Mutations in a minibinder against a Pantoea aminotransferase

The target was an aminotransferase class I/II-fold pyridoxal phosphate-dependent enzyme from Pantoea, or possibly one domain of it.

Target sequence: MTEKALSSAAVAQKVSATAALYRDRRNVLLAALHARDVEVTREYDGINVWLPLCREPAALLSLMEARGWLIRAGTGFYLSELQHAIRLTPGSLSDKQSEALAQDLADALHASGNAVSLS

Starting binder, 69 residues: PSEITDTDLAILVDLSLMAPEVFEPSTSEEDVRREIRRAYYNVPPDPDEGEAPKVVDSVFQIIEDLRNN

Structure prediction before any mutation:
């Protein structure tokens, strides 16, 4: 009884503290993207950010890799539909890294003629 | 209560942000499991379809412990 109750409280505290950290990091990335006119639909993606794209991401990802970013492509919302998307994982990024990612992504979107889909 | 894996923790954190209703006792088991499954495919970098049922069961049990005491 006592040991089980303490484990549940410890889990709840760890989840709460970690959620606050990841929420802050996600919000820093979102703000950096918005400051550079990268429109984000404000869907709640939890600790990650999914950006639907107007075109397939191959050229965009190549430009991002050249700038040192390895970004995974996705398909559709939550990977169940055929739609172009990329996933950004801000949980391990410092504020400086989030600013750099947002800048490089904004530049790569422009250079590749791609855009975040508004739907 | 067993050890919480890093994957379980990340899913729980994602759920607390995306679907906090899973922690409410009134949310059905079916809805909770559905949300855990969605988080599993969104959170880890390389989700394994064969491992998904084990992760869903593990996280579901943790959520049950949290919401029912």
């Amino acid at each position: 009884m006592t040991e089980k109750a303490l484990s549940s409280a410890a889990v709840a505290q760890k989840v709460s503290a970690t959620a606050a950290l990841y929420r802050d990091r996600r919000n820093v990335l979102l703000a950096a993207l918005h400051a550079r006119d990268v429109e984000v639909t404000r869907e709640y993606d939890g600790i990650n950010v999914w950006l639907p794209l107007c075109r397939e991401p191959a050229a965009l990802l190549s430009l991002m890799e050249a700038r040192g970013w390895l970004i995974r492509a996705g398909t559709g919302f939550y990977l169940s539909e055929l739609q172009h998307a990329i996933r950004l994982t801000p949980g391990s990024l410092s504020d400086k890294q989030s600013e750099a990612l947002a800048q490089d992504l904004a530049d790569a979107l422009h250079a590749s003629g791609n855009a975040v889909s508004l739907s | 209560p067993s050890e919480i894996t890093d994957t379980d923790l990340a899913i729980l954190v994602d759920l607390s942000l995306m679907a906090p209703e899973v922690f409410e006792p009134s949310t059905s088991e079916e809805d909770v499991r559905r949300e855990i499954r969605r988080a599993y495919y969104n959170v880890p970098p390389d989700p394994d379809e064969g491992e998904a049922p084990k992760v869903v069961d593990s996280v579901f049990q943790i959520i049950e412990d949290l919401r029912n005491n």

All structures and binding effects here were predicted by a model, and none is an experimental finding.

Candidate 1 carried P1D+S16A+N42P+V43I, and with these in place predicted binding fell. It could not be placed on the target reliably, so its contacts were unknown. In the starting binder, P1 had no steady partner, S16 in helix 1 and V43 in helix 2 made only light contact, and N42 had a backbone hydrogen bond to target R87. Proline may have distorted helix 2, but no mutation was tested alone. The starting binder remained the parent sequence.

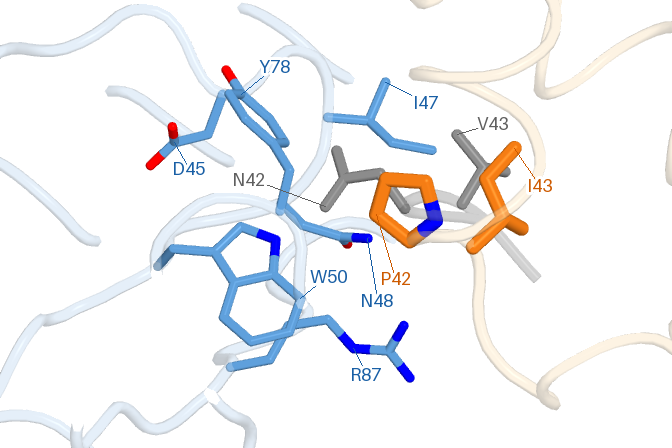
N42P+V43I laid onto the starting pose near target I47, N48 and R87, with old side chains in gray, new ones in orange and target residues in blue. The close-ups each come from a single predicted structure, whose polar contacts are dashed; the text follows the consensus of the predictions, so the two can differ.

Candidate 2 swapped in M18S and ended up a stronger binder in the prediction. The methionine in helix 1 had rested against target Y44, D45 and G46, while serine only grazed the last two. Binder D14 and L17 both gained contact with target I47, which suggested that a smaller side chain let the helix settle closer to this loop. Candidate 2 became the parent sequence.

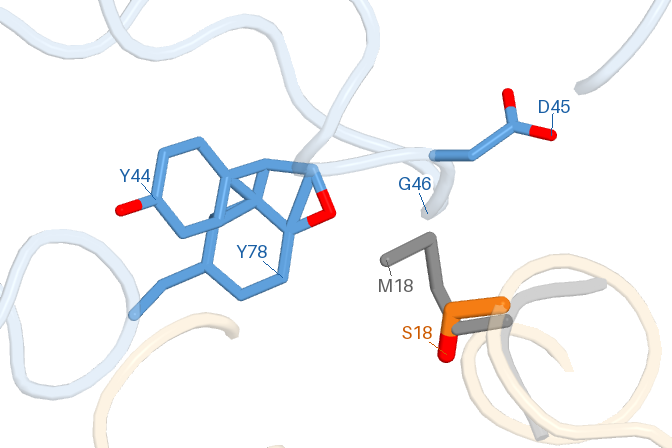
M18S beside target Y44, D45 and G46.

When R38F was put into helix 2 for candidate 3, predicted affinity fell sharply. Arginine had lain against target F77, and phenylalanine met Y78 instead. An aromatic ring might seem suited to two aromatic partners, but the long, flexible, charged side chain apparently fitted better. The mutation was dropped.

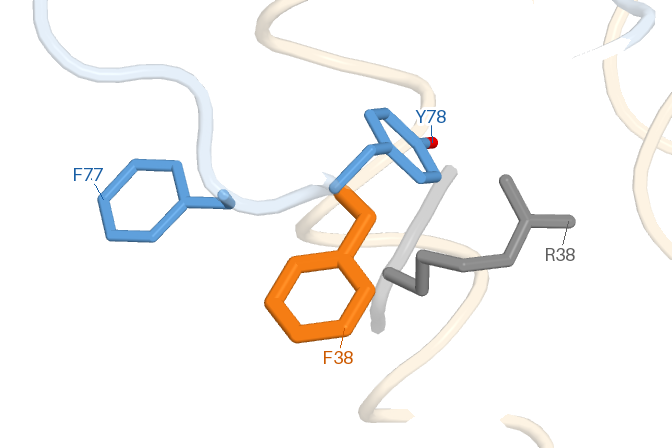
R38F with target F77 and Y78.

With R38L in place in candidate 4, modelled binding fell, though less steeply. Leucine gave up arginine's firm contact with target F77 and only brushed F77 and Y78. As with phenylalanine, added hydrophobicity did not seem to make up for arginine's reach or charge, and R38 stayed.

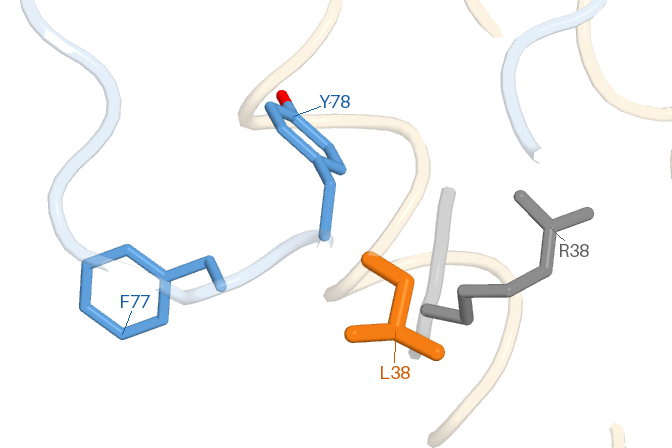
R38L with target F77 and Y78.

Candidate 5 swapped in D14N+L17E+P44Y and came out a much weaker predicted binder, with no dependable docked structure. In helix 1 of the parent sequence, D14 had hydrogen bonded to the backbone of target I47, and L17 had lain among target A19, R23, G46 and I47. The loop residue P44 had a backbone hydrogen bond to target R87. Losing D14's charge or placing glutamate in a largely nonpolar site could each have been costly. None of the three was kept.

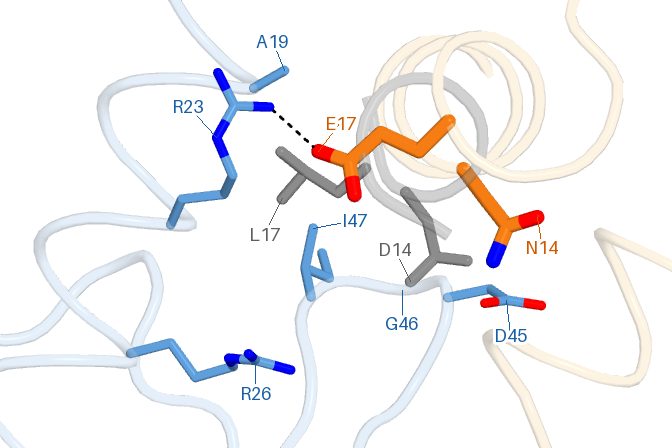
L17E+D14N near target A19, R23, G46 and I47.

When E3W+I4V+L9R+V43T went into candidate 6, predicted affinity dropped a long way. In the N-terminal loop, position 3 still had no steady partner, and V4 reached target V11 less well than isoleucine had. In helix 1, R9 replaced leucine's contact with target K14 and V15 with a positive charge close to K14. T43 kept the backbone bond to target R87 but lost contact with I47. Charge repulsion was a plausible contributor, and the set was discarded.

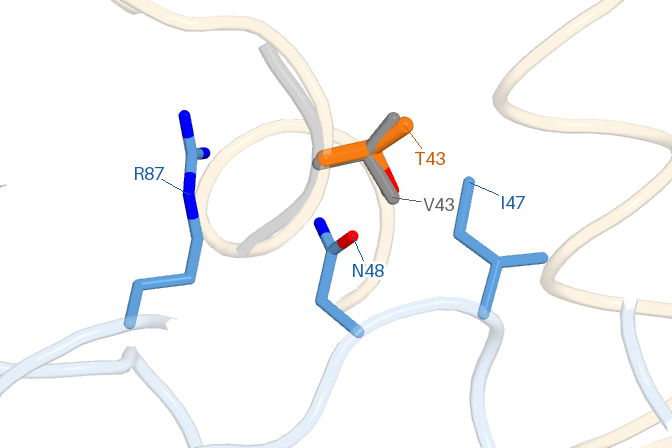
V43T beside target I47, N48 and R87.

With V13L alone in candidate 7, computed binding fell sharply. Both side chains sat against target V15, T18 and A19, so the contacts did not explain the loss. This spot on helix 1 may have been too tight for anything longer than valine, which was retained.

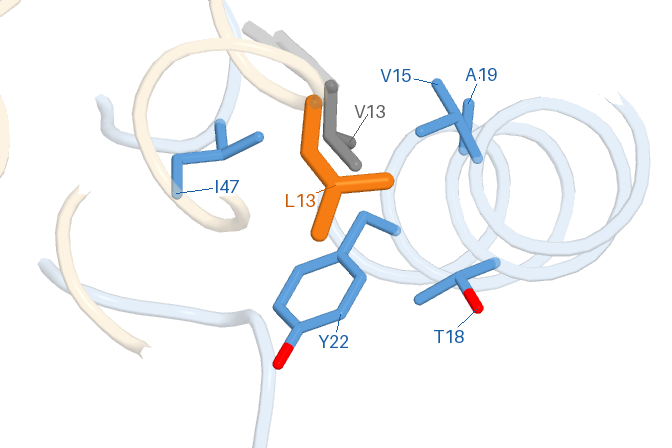
V13L facing target V15, T18 and A19.

Candidate 8 swapped in V43W and ended up a weaker binder in the model. Valine in helix 2 had touched target I47 and made a backbone hydrogen bond to R87. Tryptophan lost both and merely skimmed target N48 and R87, probably because its bulk held the backbone away. It was not carried forward.

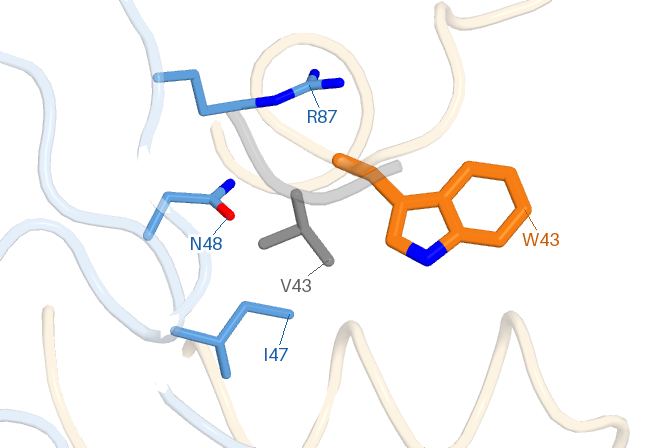
V43W near target I47, N48 and R87.

When S2L+S16K+L17M was put into candidate 9, predicted affinity rose. S2 had hardly reached the target, whereas L2 lay against target S8 and V11 and formed a hydrogen bond between its backbone and that of target L6. In helix 1, K16 made fuller contact with target V15 and A19 than serine had, presumably through its hydrocarbon stem. M17 kept leucine's partners and added target Y22, while binder V13 gained target Y22 and I47. Broader nonpolar contact was a likely reason, though no single mutation could be credited. Candidate 9 became the parent sequence.

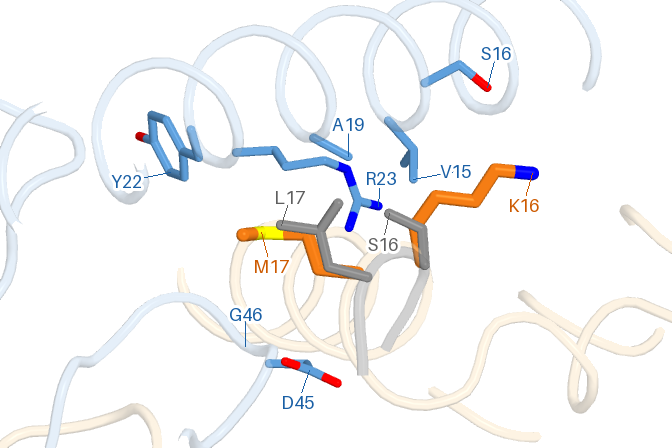
L17M+S16K with target V15, A19, Y22 and R23.

With N42I+P47A+L66Y in place in candidate 10, predicted binding fell greatly. At position 42 in helix 2, asparagine had touched target F77 and hydrogen bonded to its backbone. Isoleucine, whose side chain cannot hydrogen bond, shifted to target Y78, kept Y44 and the backbone bond to N48, and added one to R87. Loop position 47 had no steady partner either way. In helix 3, Y66 left leucine's site on target S8 and V11 for A12, perhaps because the ring did not fit. All three were dropped.

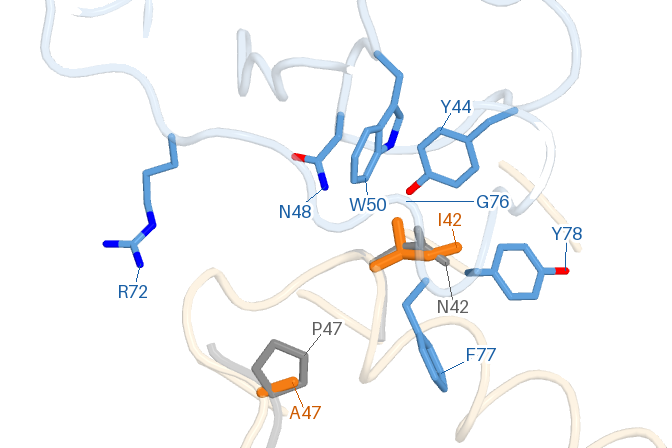
N42I+P47A near target Y44, N48, F77 and Y78.

Candidate 11 swapped in K16N+S18M+V43D and was predicted to bind far more weakly. N16 kept lysine's partners, but M18 moved from target Y44 toward G46, and binder D14 lost its hydrogen bond to the backbone of target I47. That fitted the earlier sign that methionine crowded this loop. D43 lost the backbone bond to target R87, and no salt bridge replaced it despite the opposite charges. The parent sequence was unchanged.

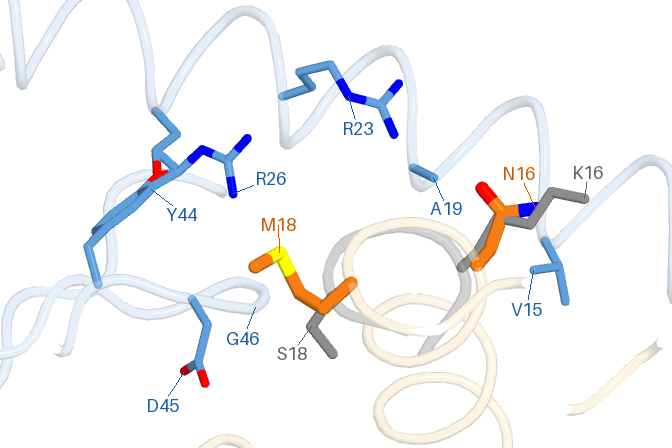
S18M+K16N with target V15, A19, Y44, D45 and G46.

When P1S+I4V+L9F+N42L went into candidate 12, modelled affinity rose. At the N-terminus, S1 settled against target A5, and V4 still touched target V11 but lost a backbone bond to target K4. F9 covered target K14, V15 and T18, where leucine had reached only K14. L42 traded target F77 for contact and a backbone hydrogen bond with W50, keeping Y44 and N48, and binder V43 gained a backbone bond to target N48. Better nonpolar coverage from both helices may have driven the gain, although the mutations were not separated. Candidate 12 became the parent sequence.

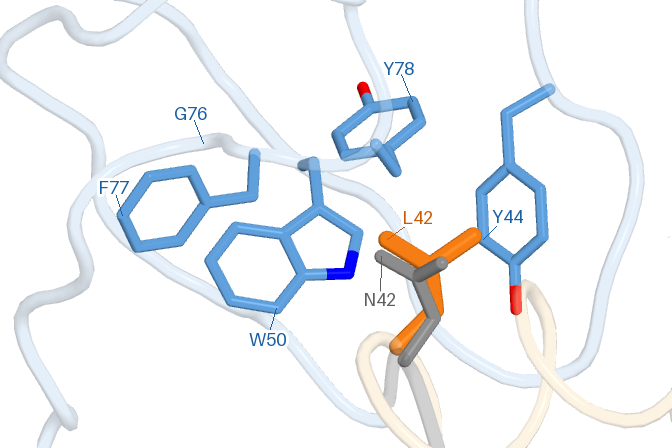
N42L among target Y44, W50 and F77.

With V4Q+F9Y+V13A+D65Q in place in candidate 13, predicted binding fell. Polar Q4 lost target V11, and binder S1 and L2 lost their hold on target A5, L6 and S8. Y9 shifted from target T18 toward V11, the smaller A13 no longer reached target V15 or I47, and position 65 in helix 3 stayed marginal. New contacts formed elsewhere, including binder M17 with target R26, but apparently did not compensate. The set was not kept.

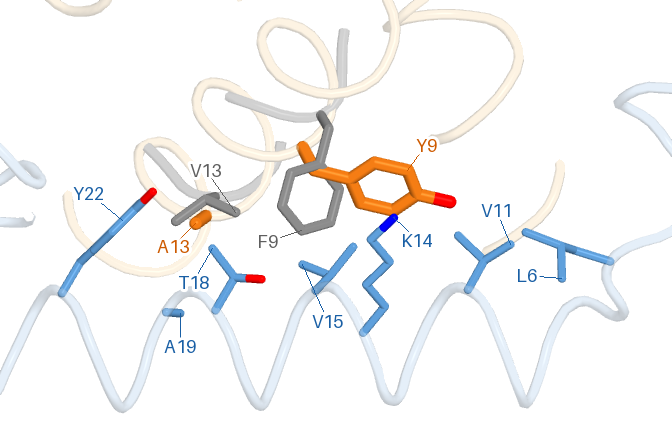
V13A+F9Y along target V11, K14, V15, T18 and A19.

Candidate 14 swapped in L2S and was predicted to bind about as well as the parent sequence. Serine lost leucine's contacts with target L6, S8 and V11. Binder S1 and V4 also let go of target A5 and V11, and binder P45 lost its backbone bond to target R72. The level outcome suggested that the N-terminal loop added little in this background, however well placed it looked. L2 was retained.

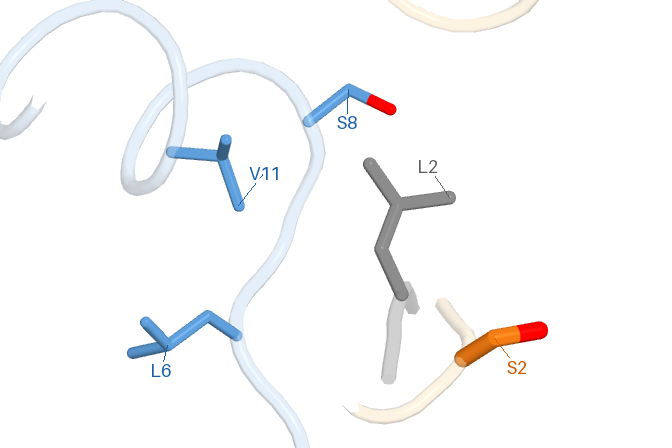
L2S near target L6, S8 and V11.

When F9Y+V13W+D14L was put into helix 1 for candidate 15, predicted affinity fell steeply, and the model found no convincing placement. F9 and V13 had covered the target helix around V15 and T18, and D14 had hydrogen bonded to target Y44 and the backbone of I47. Tryptophan probably overfilled a site that had not even tolerated leucine, and L14 had no polar group to replace aspartate's. All three were discarded.

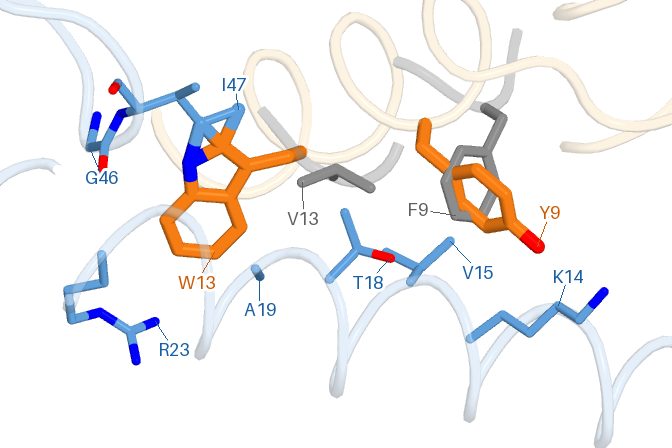
V13W+F9Y near target K14, V15, T18 and A19.

With E3D+D14V+L66H in place in candidate 16, computed binding was much weaker. D3 removed the close approach of like charges between binder E3 and target E3. V14, however, kept only a contact with target I47 and lost aspartate's hydrogen bonds, while binder S18 and L42 came away from target Y44. H66 lost target V11 and only grazed S8 and A12. Any relief of repulsion was apparently outweighed, and the set was dropped.

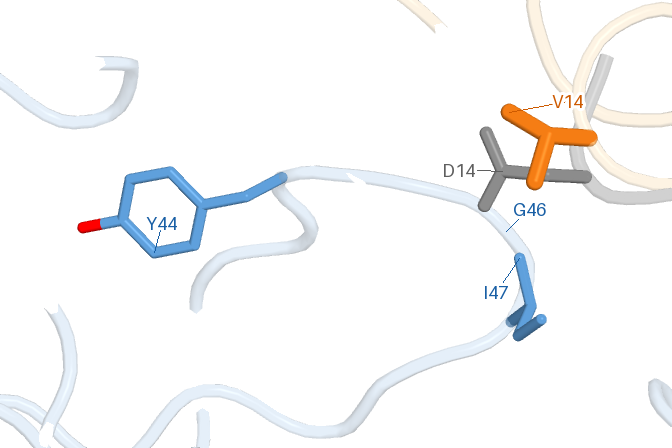
D14V beside target Y44, G46 and I47.

Candidate 17 swapped in M17F+L42W+V43I and ended up a far weaker predicted binder. F17 left target A19 and Y22 for R26 and D45. W42 added target Y78, but its backbone bond moved from W50 to R87, and I43 touched target I47 while losing its backbone bond to N48. Binder V4, V13 and D14 lost contacts too, suggesting that the larger side chains together displaced the binder. None was carried forward.

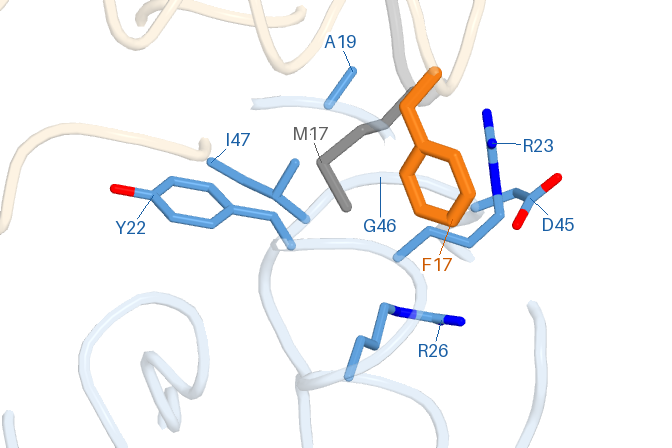
M17F among target A19, Y22, R23, R26 and D45.

When S1L+D6S+D14H+R38W went into candidate 18, predicted affinity fell a long way. L1 spread over target A5, L6 and S7, and position 6 in helix 1 stayed peripheral. H14 hydrogen bonded to the backbone of target D45 in place of aspartate's bonds to Y44 and I47. W38 lay against target Y78 and L79, where arginine had been skimming E43 and Y44. Binder S18 and L42 also lost target Y44, so a disrupted arrangement around that tyrosine was a possible cause. The parent sequence stood.

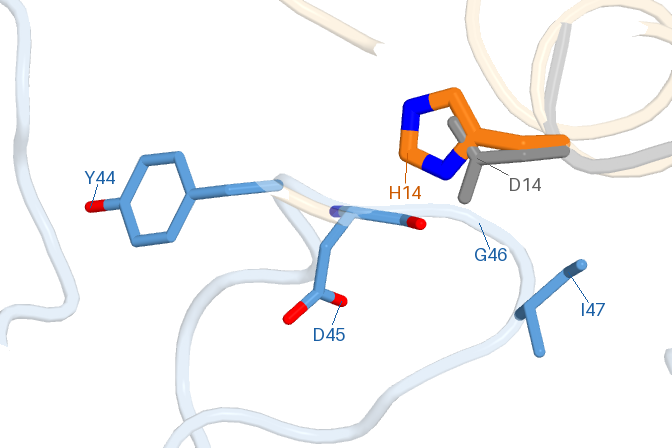
D14H beside target Y44, D45, G46 and I47.

With S18K in place in candidate 19, modelled binding fell. Serine had sat against target Y44, whereas lysine lay over D45 and G46, as methionine had, without forming a salt bridge to D45. Binder D14 and L42 both lost target Y44, again suggesting that a long side chain here pushed its neighbours off the loop. S18 was kept.

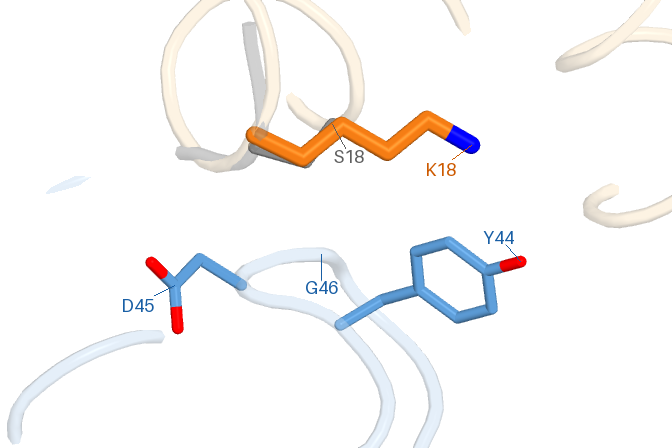
S18K with target Y44, D45 and G46.

The best design overall was candidate 12, which carried P1S+S2L+I4V+L9F+S16K+L17M+M18S+N42L relative to the start. It was predicted to bind far better than the starting binder, and its interface was modelled with confidence.

Final sequence: SLEVTDTDFAILVDLKMSAPEVFEPSTSEEDVRREIRRAYYLVPPDPDEGEAPKVVDSVFQIIEDLRNN

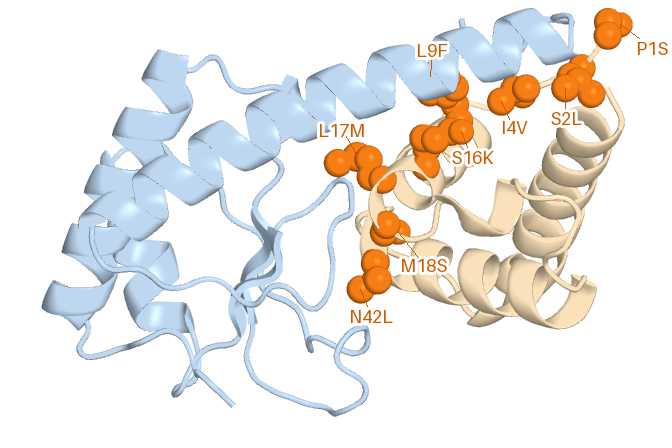
The final complex, with the target in pale blue, the binder in pale orange and side chains that differ from the start as orange spheres.

The predictions favored a binder whose helix 1 laid nonpolar side chains along the target helix from K14 to R23. F9, L12, V13, M17 and the stem of K16 filled that role, and position 13 appeared to need the compact size of valine. At the target loop from Y44 to I47, they favored a small residue such as serine at binder position 18 and aspartate at 14 for hydrogen bonding. Every replacement of D14 fared much worse, though always alongside other mutations.

In helix 2, the predictions favored leucine at 42 against target Y44 and W50, and valine at 43, with backbone hydrogen bonds from this stretch to target N48, W50 and R87. In the following loop, binder P45 and D46 engaged target R72, the latter through a salt bridge. L66 in helix 3 covered target S8 and V11, while binder position 2 mattered little. The predictions argued against long side chains at 18, extra bulk at 13 or 43, hydrophobic replacements for R38 and, less certainly, a positive charge at 9 next to target K14.